The target is a MoaD/ThiS family protein from Actinomycetes.

Target sequence: MSAPTISIRYFAGAASAAGRDEELITSPSPSPSLDGVLEHLAAVRPAVSEVLNRCSFLWGGVAVRDRHAPLHLPPEGGTLDILPPFAGG

Starting nanobody, numbered sequentially along the chain: QLQLVESGGGLVQAGGSLRLSCTASGFSFYMGWFRQGPGKEREFVASILVRAGFMYYADSVKGRFTISRDNAKNTLYLQMNSLKSEDTAVYYCAARLARGSFTEESVRYWGKGTRVTVSS

Modelled complex:
């Protein structure tokens, strides 16, 4: 029996802080919250913790505004995009 | 002040099982177990993010130990199966009230420990 997975994609400064462009994680539930996923990332990659406080997030391409609301995680997995603010005009 | 009280330690034959319990007096974000064997430094065993449910294990115990939590009783468990003599140690319940890594340096609250002895 497979556990549901989340593909984490780090962009720009978030990728630099994480030391990678992406990673796969296994969710402990079919409806994790964004806050719970971010707790996990801070736990296993402490260097990314500060930049995550300034990022915005897309779940399946859709912006997440409420970090505590459950995310729908389909059986094939879900994708979380981590987008730091960009410098510039 | 958060208080952590362990129980369940004892003497067990190699290949046997034992379940440790830790009751906490309050909320924490992160709970887990460390252990200190004879003449060794204290080492990480397992931890759980209390609300999110992510669980982490040291490589030496993965597949044999299971961490879990009963939120209603505010109690953390460590189920230890297929015990080896190398698992002999004092096991400490530990808690962190802030987000981040779960290391000996980052943990703020420690239980008194419960002794586990695995005989061959």
């Amino acid at each position: 029996m497979s556990a549901p997975t989340i593909s984490i994609r780090y962009f720009a400064g978030a990728a630099s802080a994480a030391g990678r462009d992406e990673e796969l994680i296994t969710s402990p539930s079919p409806s994790p919250s964004l806050d719970g996923v971010l707790e996990h990332l801070a736990a296993v990659r402490p260097a990314v913790s500060e930049v995550l406080n300034r990022c915005s997030f897309l779940w399946g391409g859709v912006a997440v505004r409420d970090r505590h609301a459950p995310l729908h995680l389909p059986p094939e997995g879900g994708t979380l995009d981590i987008l730091p603010p960009f410098a510039g005009g | 002040q958060l208080q952590l009280v362990e129980s369940g330690g004892g003497l067990v034959q190699a290949g046997g099982s034992l379940r440790l319990s830790c009751t906490a007096s309050g909320f924490s974000f992160y709970m887990g177990w460390f252990r200190q064997g004879p003449g060794k430094e204290r080492e990480f065993v397992a931890s759980i993010l209390v609300r999110a449910g992510f669980m982490y294990y040291a490589d030496s115990v993965k597949g044999r130990f299971t961490i879990s939590r009963d939120n209603a009783k505010n109690t953390l468990y460590l189920q230890m199966n297929s015990l080896k003599s190398e698992d002999t140690a004092v096991y400490y319940c530990a808690a962190r009230l802030a987000r981040g890594s779960f290391t000996e340096e980052s943990v703020r609250y420690w239980g008194k420990g419960t002794r586990v002895t695995v005989s061959s």

All structures and binding outcomes described here come from computation, and none has been measured.

The first variant is F29R+Y56H. In the starting binder, F29 only grazes target E39, while Y56 hydrogen-bonds to target H40 and rests against H40 and V44. The calculation favors the pair, which becomes the working design. R29 forms a salt bridge with E39, and H56 keeps only V44. Binder F54 gains target P32, G36 and V37 as binder A52 eases off G36. Either the charge pairing or the better seating of F54 could explain the gain.

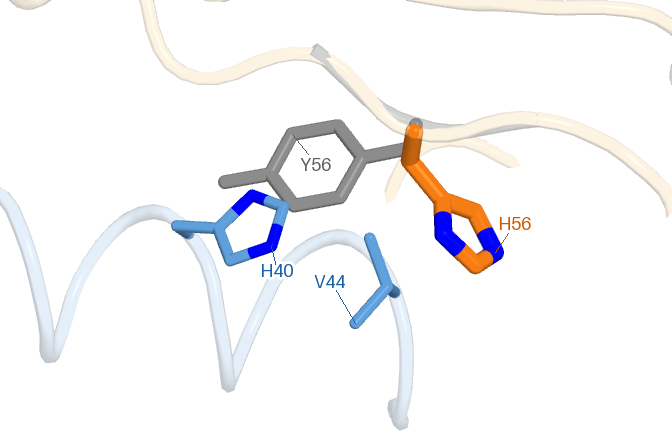
Y56H near target H40 and V44, with the old side chain gray, the new one orange and target residues blue. The close-ups each come from a single predicted structure, whose polar contacts are dashed; the discussion ignores those that don't recur across predictions.

L49D+S101M changes binder L49, which lies against target E39 and H40, and S101, which sits on target P46. This variant is strongly disfavored, and no reliable binding pose emerges. Replacing a hydrophobic contact with a carboxylate beside E39 is a plausible cause, though the bulkier methionine may contribute.

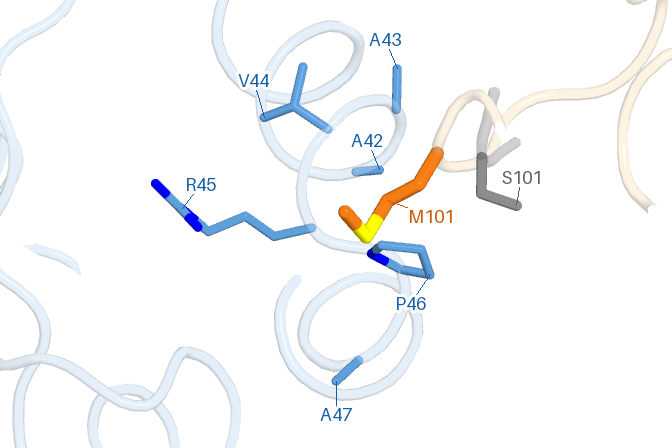
S101M, overlaid on the earlier pose, with target residues A42 through A47.

In R29F+Y30L, the residues replaced are R29, salt-bridged to target E39, and Y30, which contacts target E39 and A43. The calculation has no real preference, so the working design stays. F29 makes no lasting contact, and L30 keeps only A43. Either the salt bridge matters little here or the leucine offsets its loss.

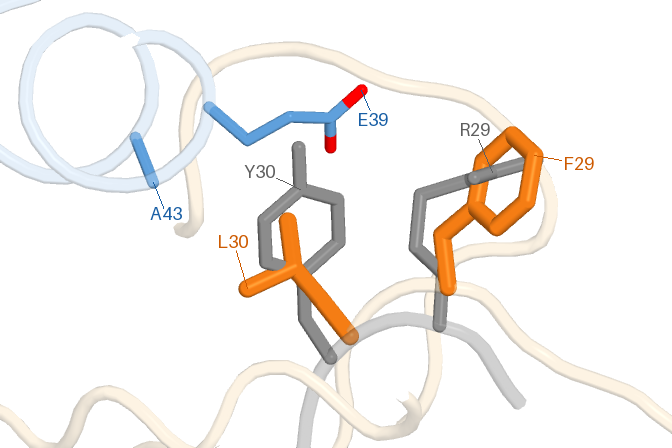
R29F+Y30L beside target E39 and A43.

Next comes L49T+H56Y, where L49 touches target E39 and H40, and H56 touches target V44. The result is about level, and neither swap is kept. T49 makes only faint contact, while Y56 recovers its hydrogen bond to H40. Binder R29 adds a salt bridge to target D35, Y30 bonds to the backbone of target E39, and A52 returns to target G36. Binder F54, however, loses target P32, G36 and V37, so gains and losses may cancel.

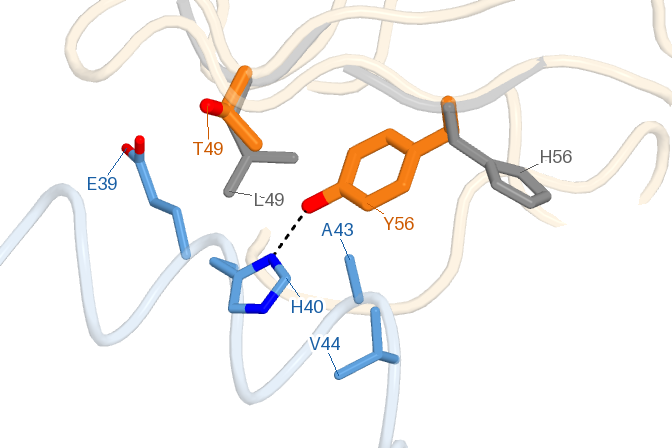
L49T+H56Y with target E39, H40, A43 and V44.

R99H replaces a binder arginine that pairs with target D35 and leans on E39. The calculation disfavors it. H99 hydrogen-bonds to E39, but the salt bridge is gone. A shorter, mostly neutral side chain probably serves this acidic stretch of helix less well.

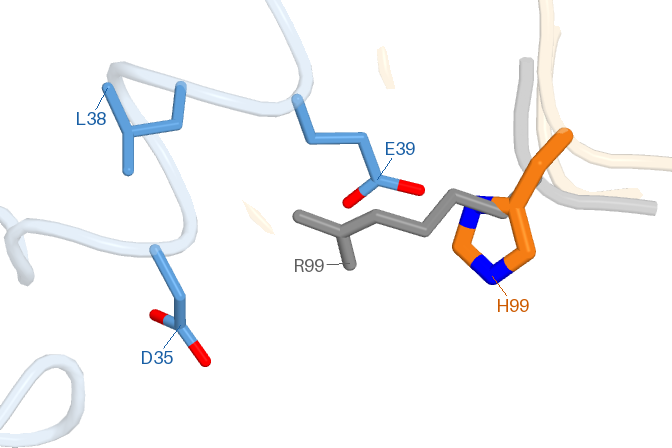
R99H near target D35, L38 and E39.

R29Y changes only the arginine that forms a salt bridge with target E39. It is heavily disfavored. The tyrosine still lies against E39 and hydrogen-bonds to it, which suggests that a neutral contact cannot stand in for the positive charge in this background.

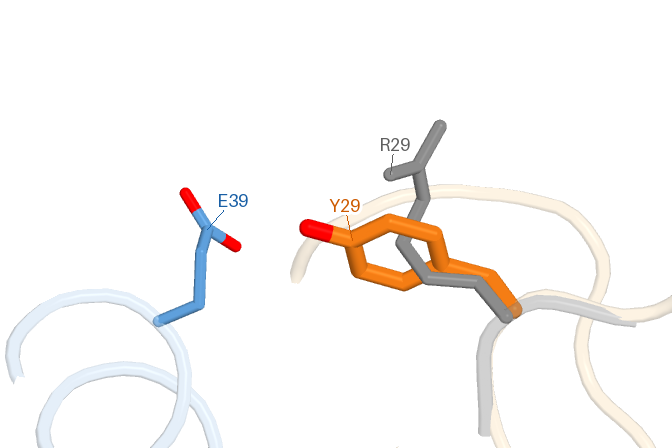
R29Y beside target E39.

F54Y adds a hydroxyl to the binder ring nestled among target I25, P28, P32, G36, V37 and H40. The calculation disfavors this by a wide margin and cannot place the binder with confidence. The largely nonpolar pocket may have neither room nor a hydrogen-bond partner for the hydroxyl.

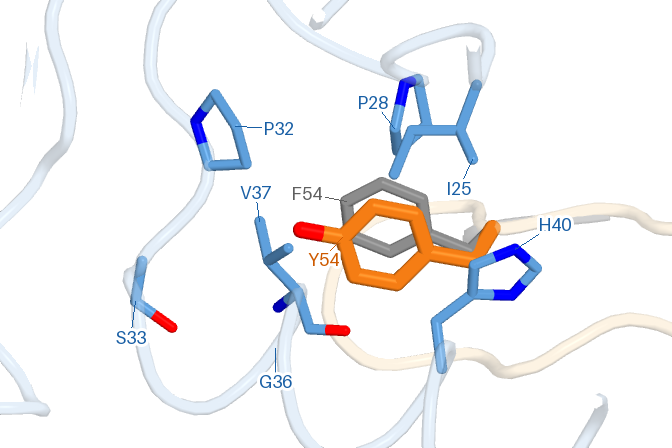
F54Y, overlaid on the earlier pose, among target I25, P28, P32, S33, G36, V37 and H40.

A52S alters a binder residue that just brushes target P28 and G36. The swap is favored and joins F29R and Y56H in the working design. S52 touches the same two residues just as lightly, so the contacts do not explain the gain.

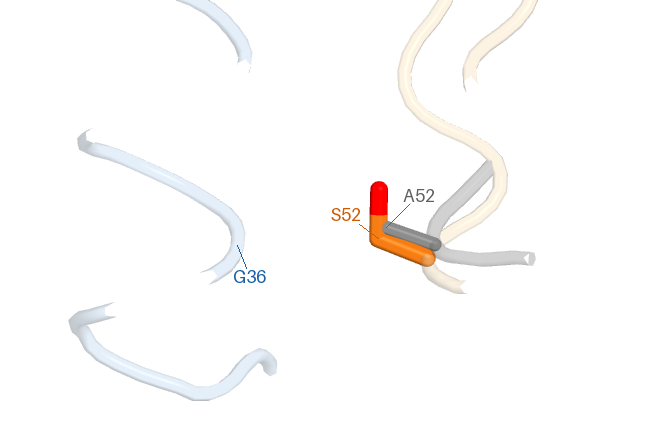
A52S next to target G36.

R99F+S101N replaces R99, which engages target D35 and E39, and S101, which rests on target P46. The pair is strongly disfavored. The binder adopts a different pose, with F99 against target L38, E39, A42, S49, L52 and N53, a backbone hydrogen bond to N53, and N101 skimming target E50. Losing the D35 salt bridge may release the original arrangement, although the two swaps are not separated here.

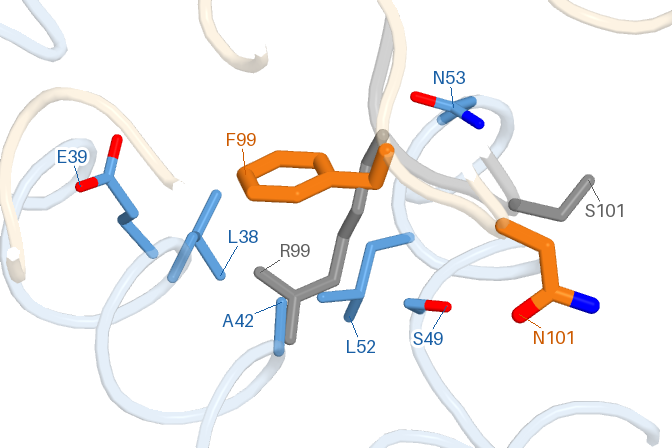
R99F+S101N, with the old binder overlaid on the new pose, near target L38, E39, A42, S49, L52 and N53.

G100H puts a side chain on a binder glycine that lightly touches target A42 and A43. The calculation disfavors the change. H100 only grazes A43, so the ring adds no real packing, and the loop may miss the backbone freedom of glycine.

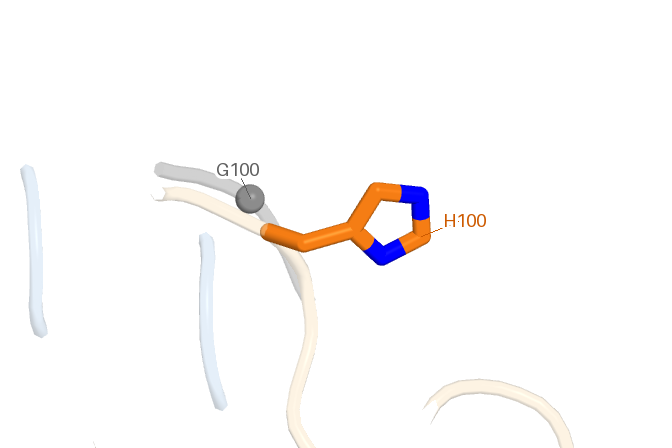
G100H, with no target residue close enough to be drawn.

R29F+T103Q exchanges R29, the salt-bridge partner of target E39, and T103, which scarcely reaches target P46. This variant is sharply disfavored. Q103 settles onto P46, but F29 hardly meets E39. Binder Y30 also loses E39, while binder R99 takes up a salt bridge to it. Given the R29Y result, losing the arginine is the likelier cause.

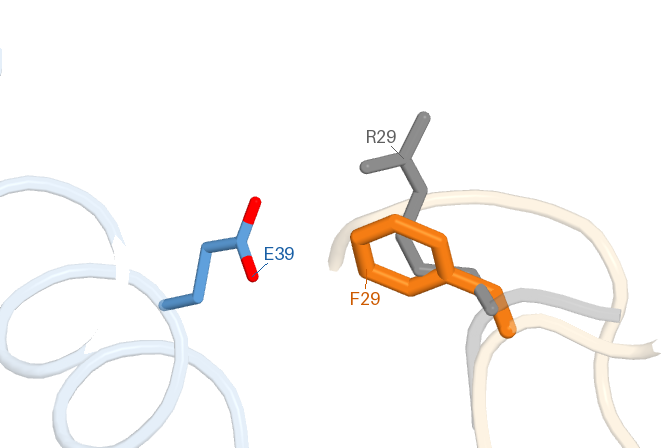
R29F near target E39.

R29F+R108K pairs the same swap opposite target E39 with a change at binder R108, which has no stable target contact. Again the calculation strongly disfavors the variant. K108 stays clear of the target, F29 and Y30 fall away from E39, and R99 bridges to it. The repeated pattern points to R29F and suggests that R99 cannot cover for R29. It also hints that Y30L was compensating in the earlier R29F+Y30L variant.

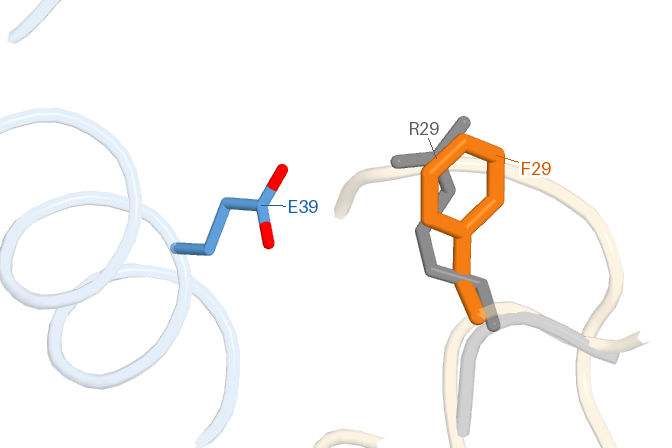
The R29F swap of R29F+R108K, with target E39.

F54L+R99K makes two conservative swaps. F54 now contacts target I25, S27, P28, P32, G36, V37 and H40, and R99 holds target D35 and E39. The combination is heavily disfavored and yields no dependable pose. Leucine may underfill the pocket, and lysine keeps the charge without the broad hydrogen-bonding group of arginine. Either could be responsible.

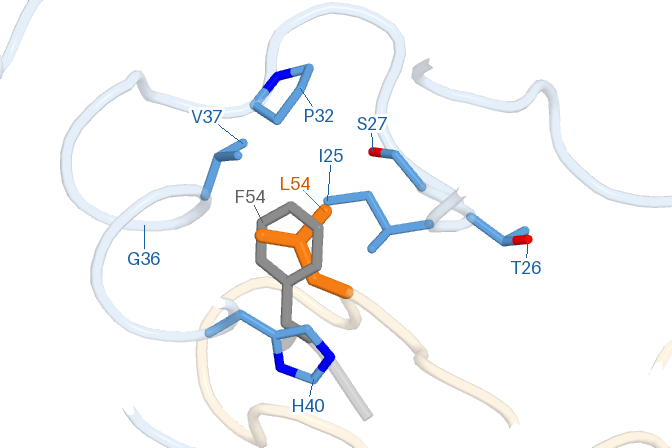
F54L among target I25, T26, S27, P32, G36, V37 and H40.

Y30D+F54Y changes Y30, which lies on target E39 and A43, along with F54 in its pocket between the target's loop and helix. The calculation disfavors it greatly, leaving the binder's placement uncertain. F54Y alone has a similar effect, so any added repulsion between binder D30 and target E39 remains conjecture.

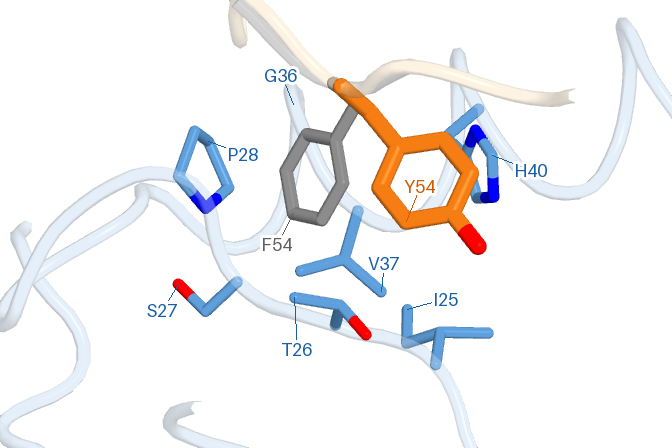
F54Y, overlaid on the earlier pose, with target I25 through P28, G36, V37 and H40.

In Y30R+H56Y, the outgoing Y30 contacts target E39 and A43, and the outgoing H56 contacts target V44. The variant is disfavored. R30 merely brushes A43 and forms no salt bridge. Y56 regains its hydrogen bond to target H40, but binder F54 again loses target P32, G36 and V37. Those contacts are missing in every design with Y56, so the tyrosine may keep F54 from seating fully, though R30 could share the cost.

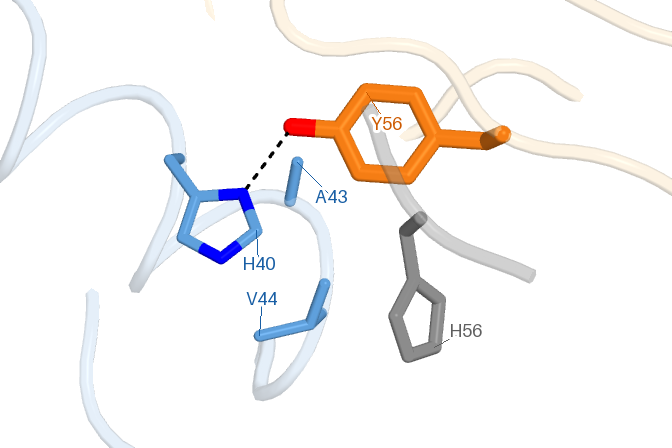
H56Y with target H40, A43 and V44.

F102L replaces a binder residue whose backbone hydrogen-bonds to the backbone of target A43. The calculation disfavors the swap. L102 has no persistent contact, and binder Y30 loses target E39, although binder S101 gains A43. The phenyl ring may help hold the loop in position for the backbone bond.

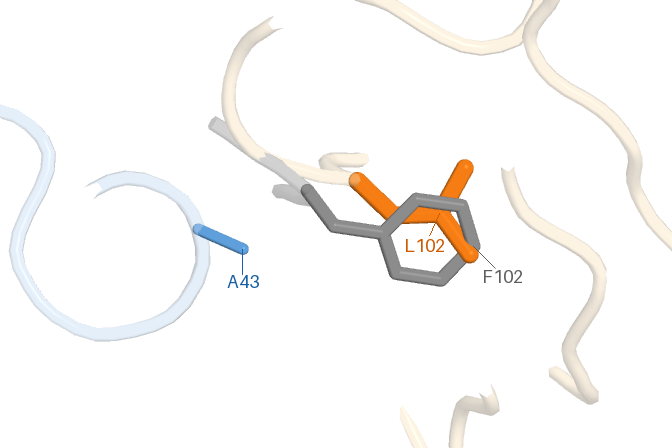
F102L beside target A43.

Y30L+F102L changes Y30, which rests on target E39 and A43, together with F102, the backbone partner of A43. This pair is favored by the calculation, and both swaps enter the working design. Each leucine only grazes A43, while binder S101 again settles against it. Since F102L alone is disfavored, Y30L makes the difference in this background. The target contacts do not show why, but the leucines may fit together better within the binder.

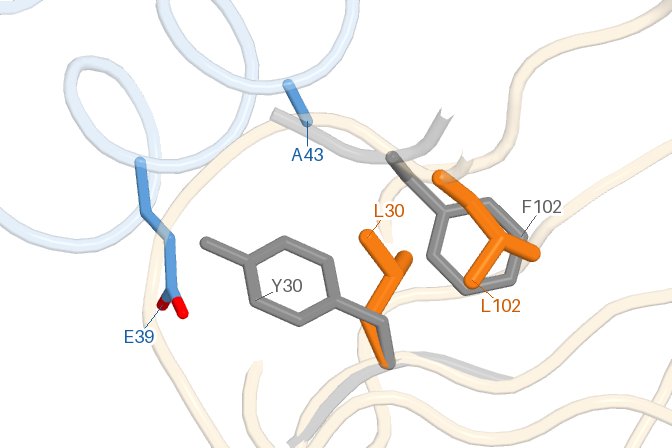
Y30L+F102L near target E39 and A43.

S52E+F54T replaces S52, in light contact with target P28 and G36, and F54, which spans target I25, S27, P28, P32, G36, V37 and H40. The variant is strongly disfavored, with no trustworthy pose. Threonine is probably too small and polar for the pocket, and the glutamate may be repelled by target D35 and E39.

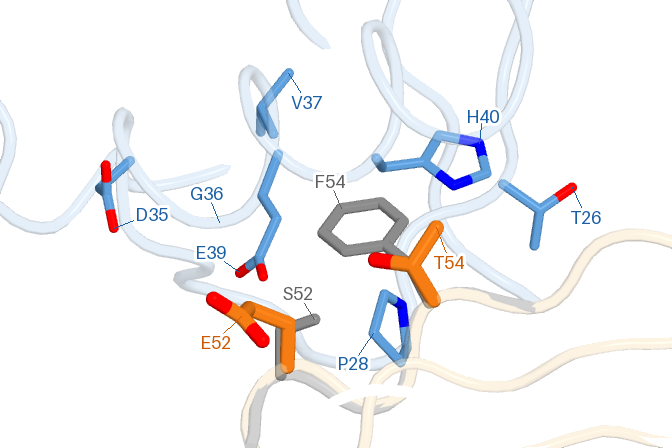
S52E+F54T, overlaid on the earlier pose, with target T26, P28, D35, G36, V37, E39 and H40.

The best design overall is F29R+Y30L+A52S+Y56H+F102L. The calculation strongly favors it over the start and predicts its interface with confidence.

Final sequence: QLQLVESGGGLVQAGGSLRLSCTASGFSRLMGWFRQGPGKEREFVASILVRSGFMHYADSVKGRFTISRDNAKNTLYLQMNSLKSEDTAVYYCAARLARGSLTEESVRYWGKGTRVTVSS

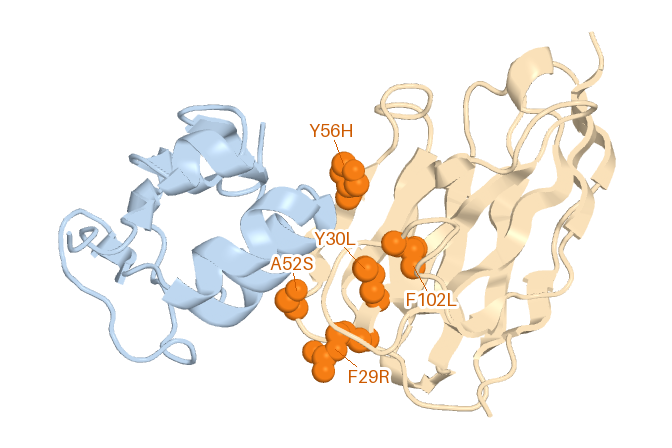
The final complex, with the target pale blue, the binder pale orange and side chains that differ from the start as orange spheres.

Against this target, the predictions favor a phenylalanine at binder position 54, seated between the target's I25 to P32 stretch and the helix face formed by G36, V37 and H40. They also favor arginines at binder positions 29 and 99, paired with target E39 and D35 respectively. Around these, hydrophobic L49 lies on target E39 and H40, H56 covers target V44 while allowing F54 its full contact, and small S101 meets target A43 and P46. Serine is preferred at binder position 52 and glycine at 100, and leucine at 102 is favored only alongside leucine at 30.

The predictions argue against replacing F54, even with tyrosine, and against removing either arginine, although R29F is tolerated together with Y30L. Acidic residues facing the target's acidic helix also look best avoided, but that evidence comes only from paired swaps.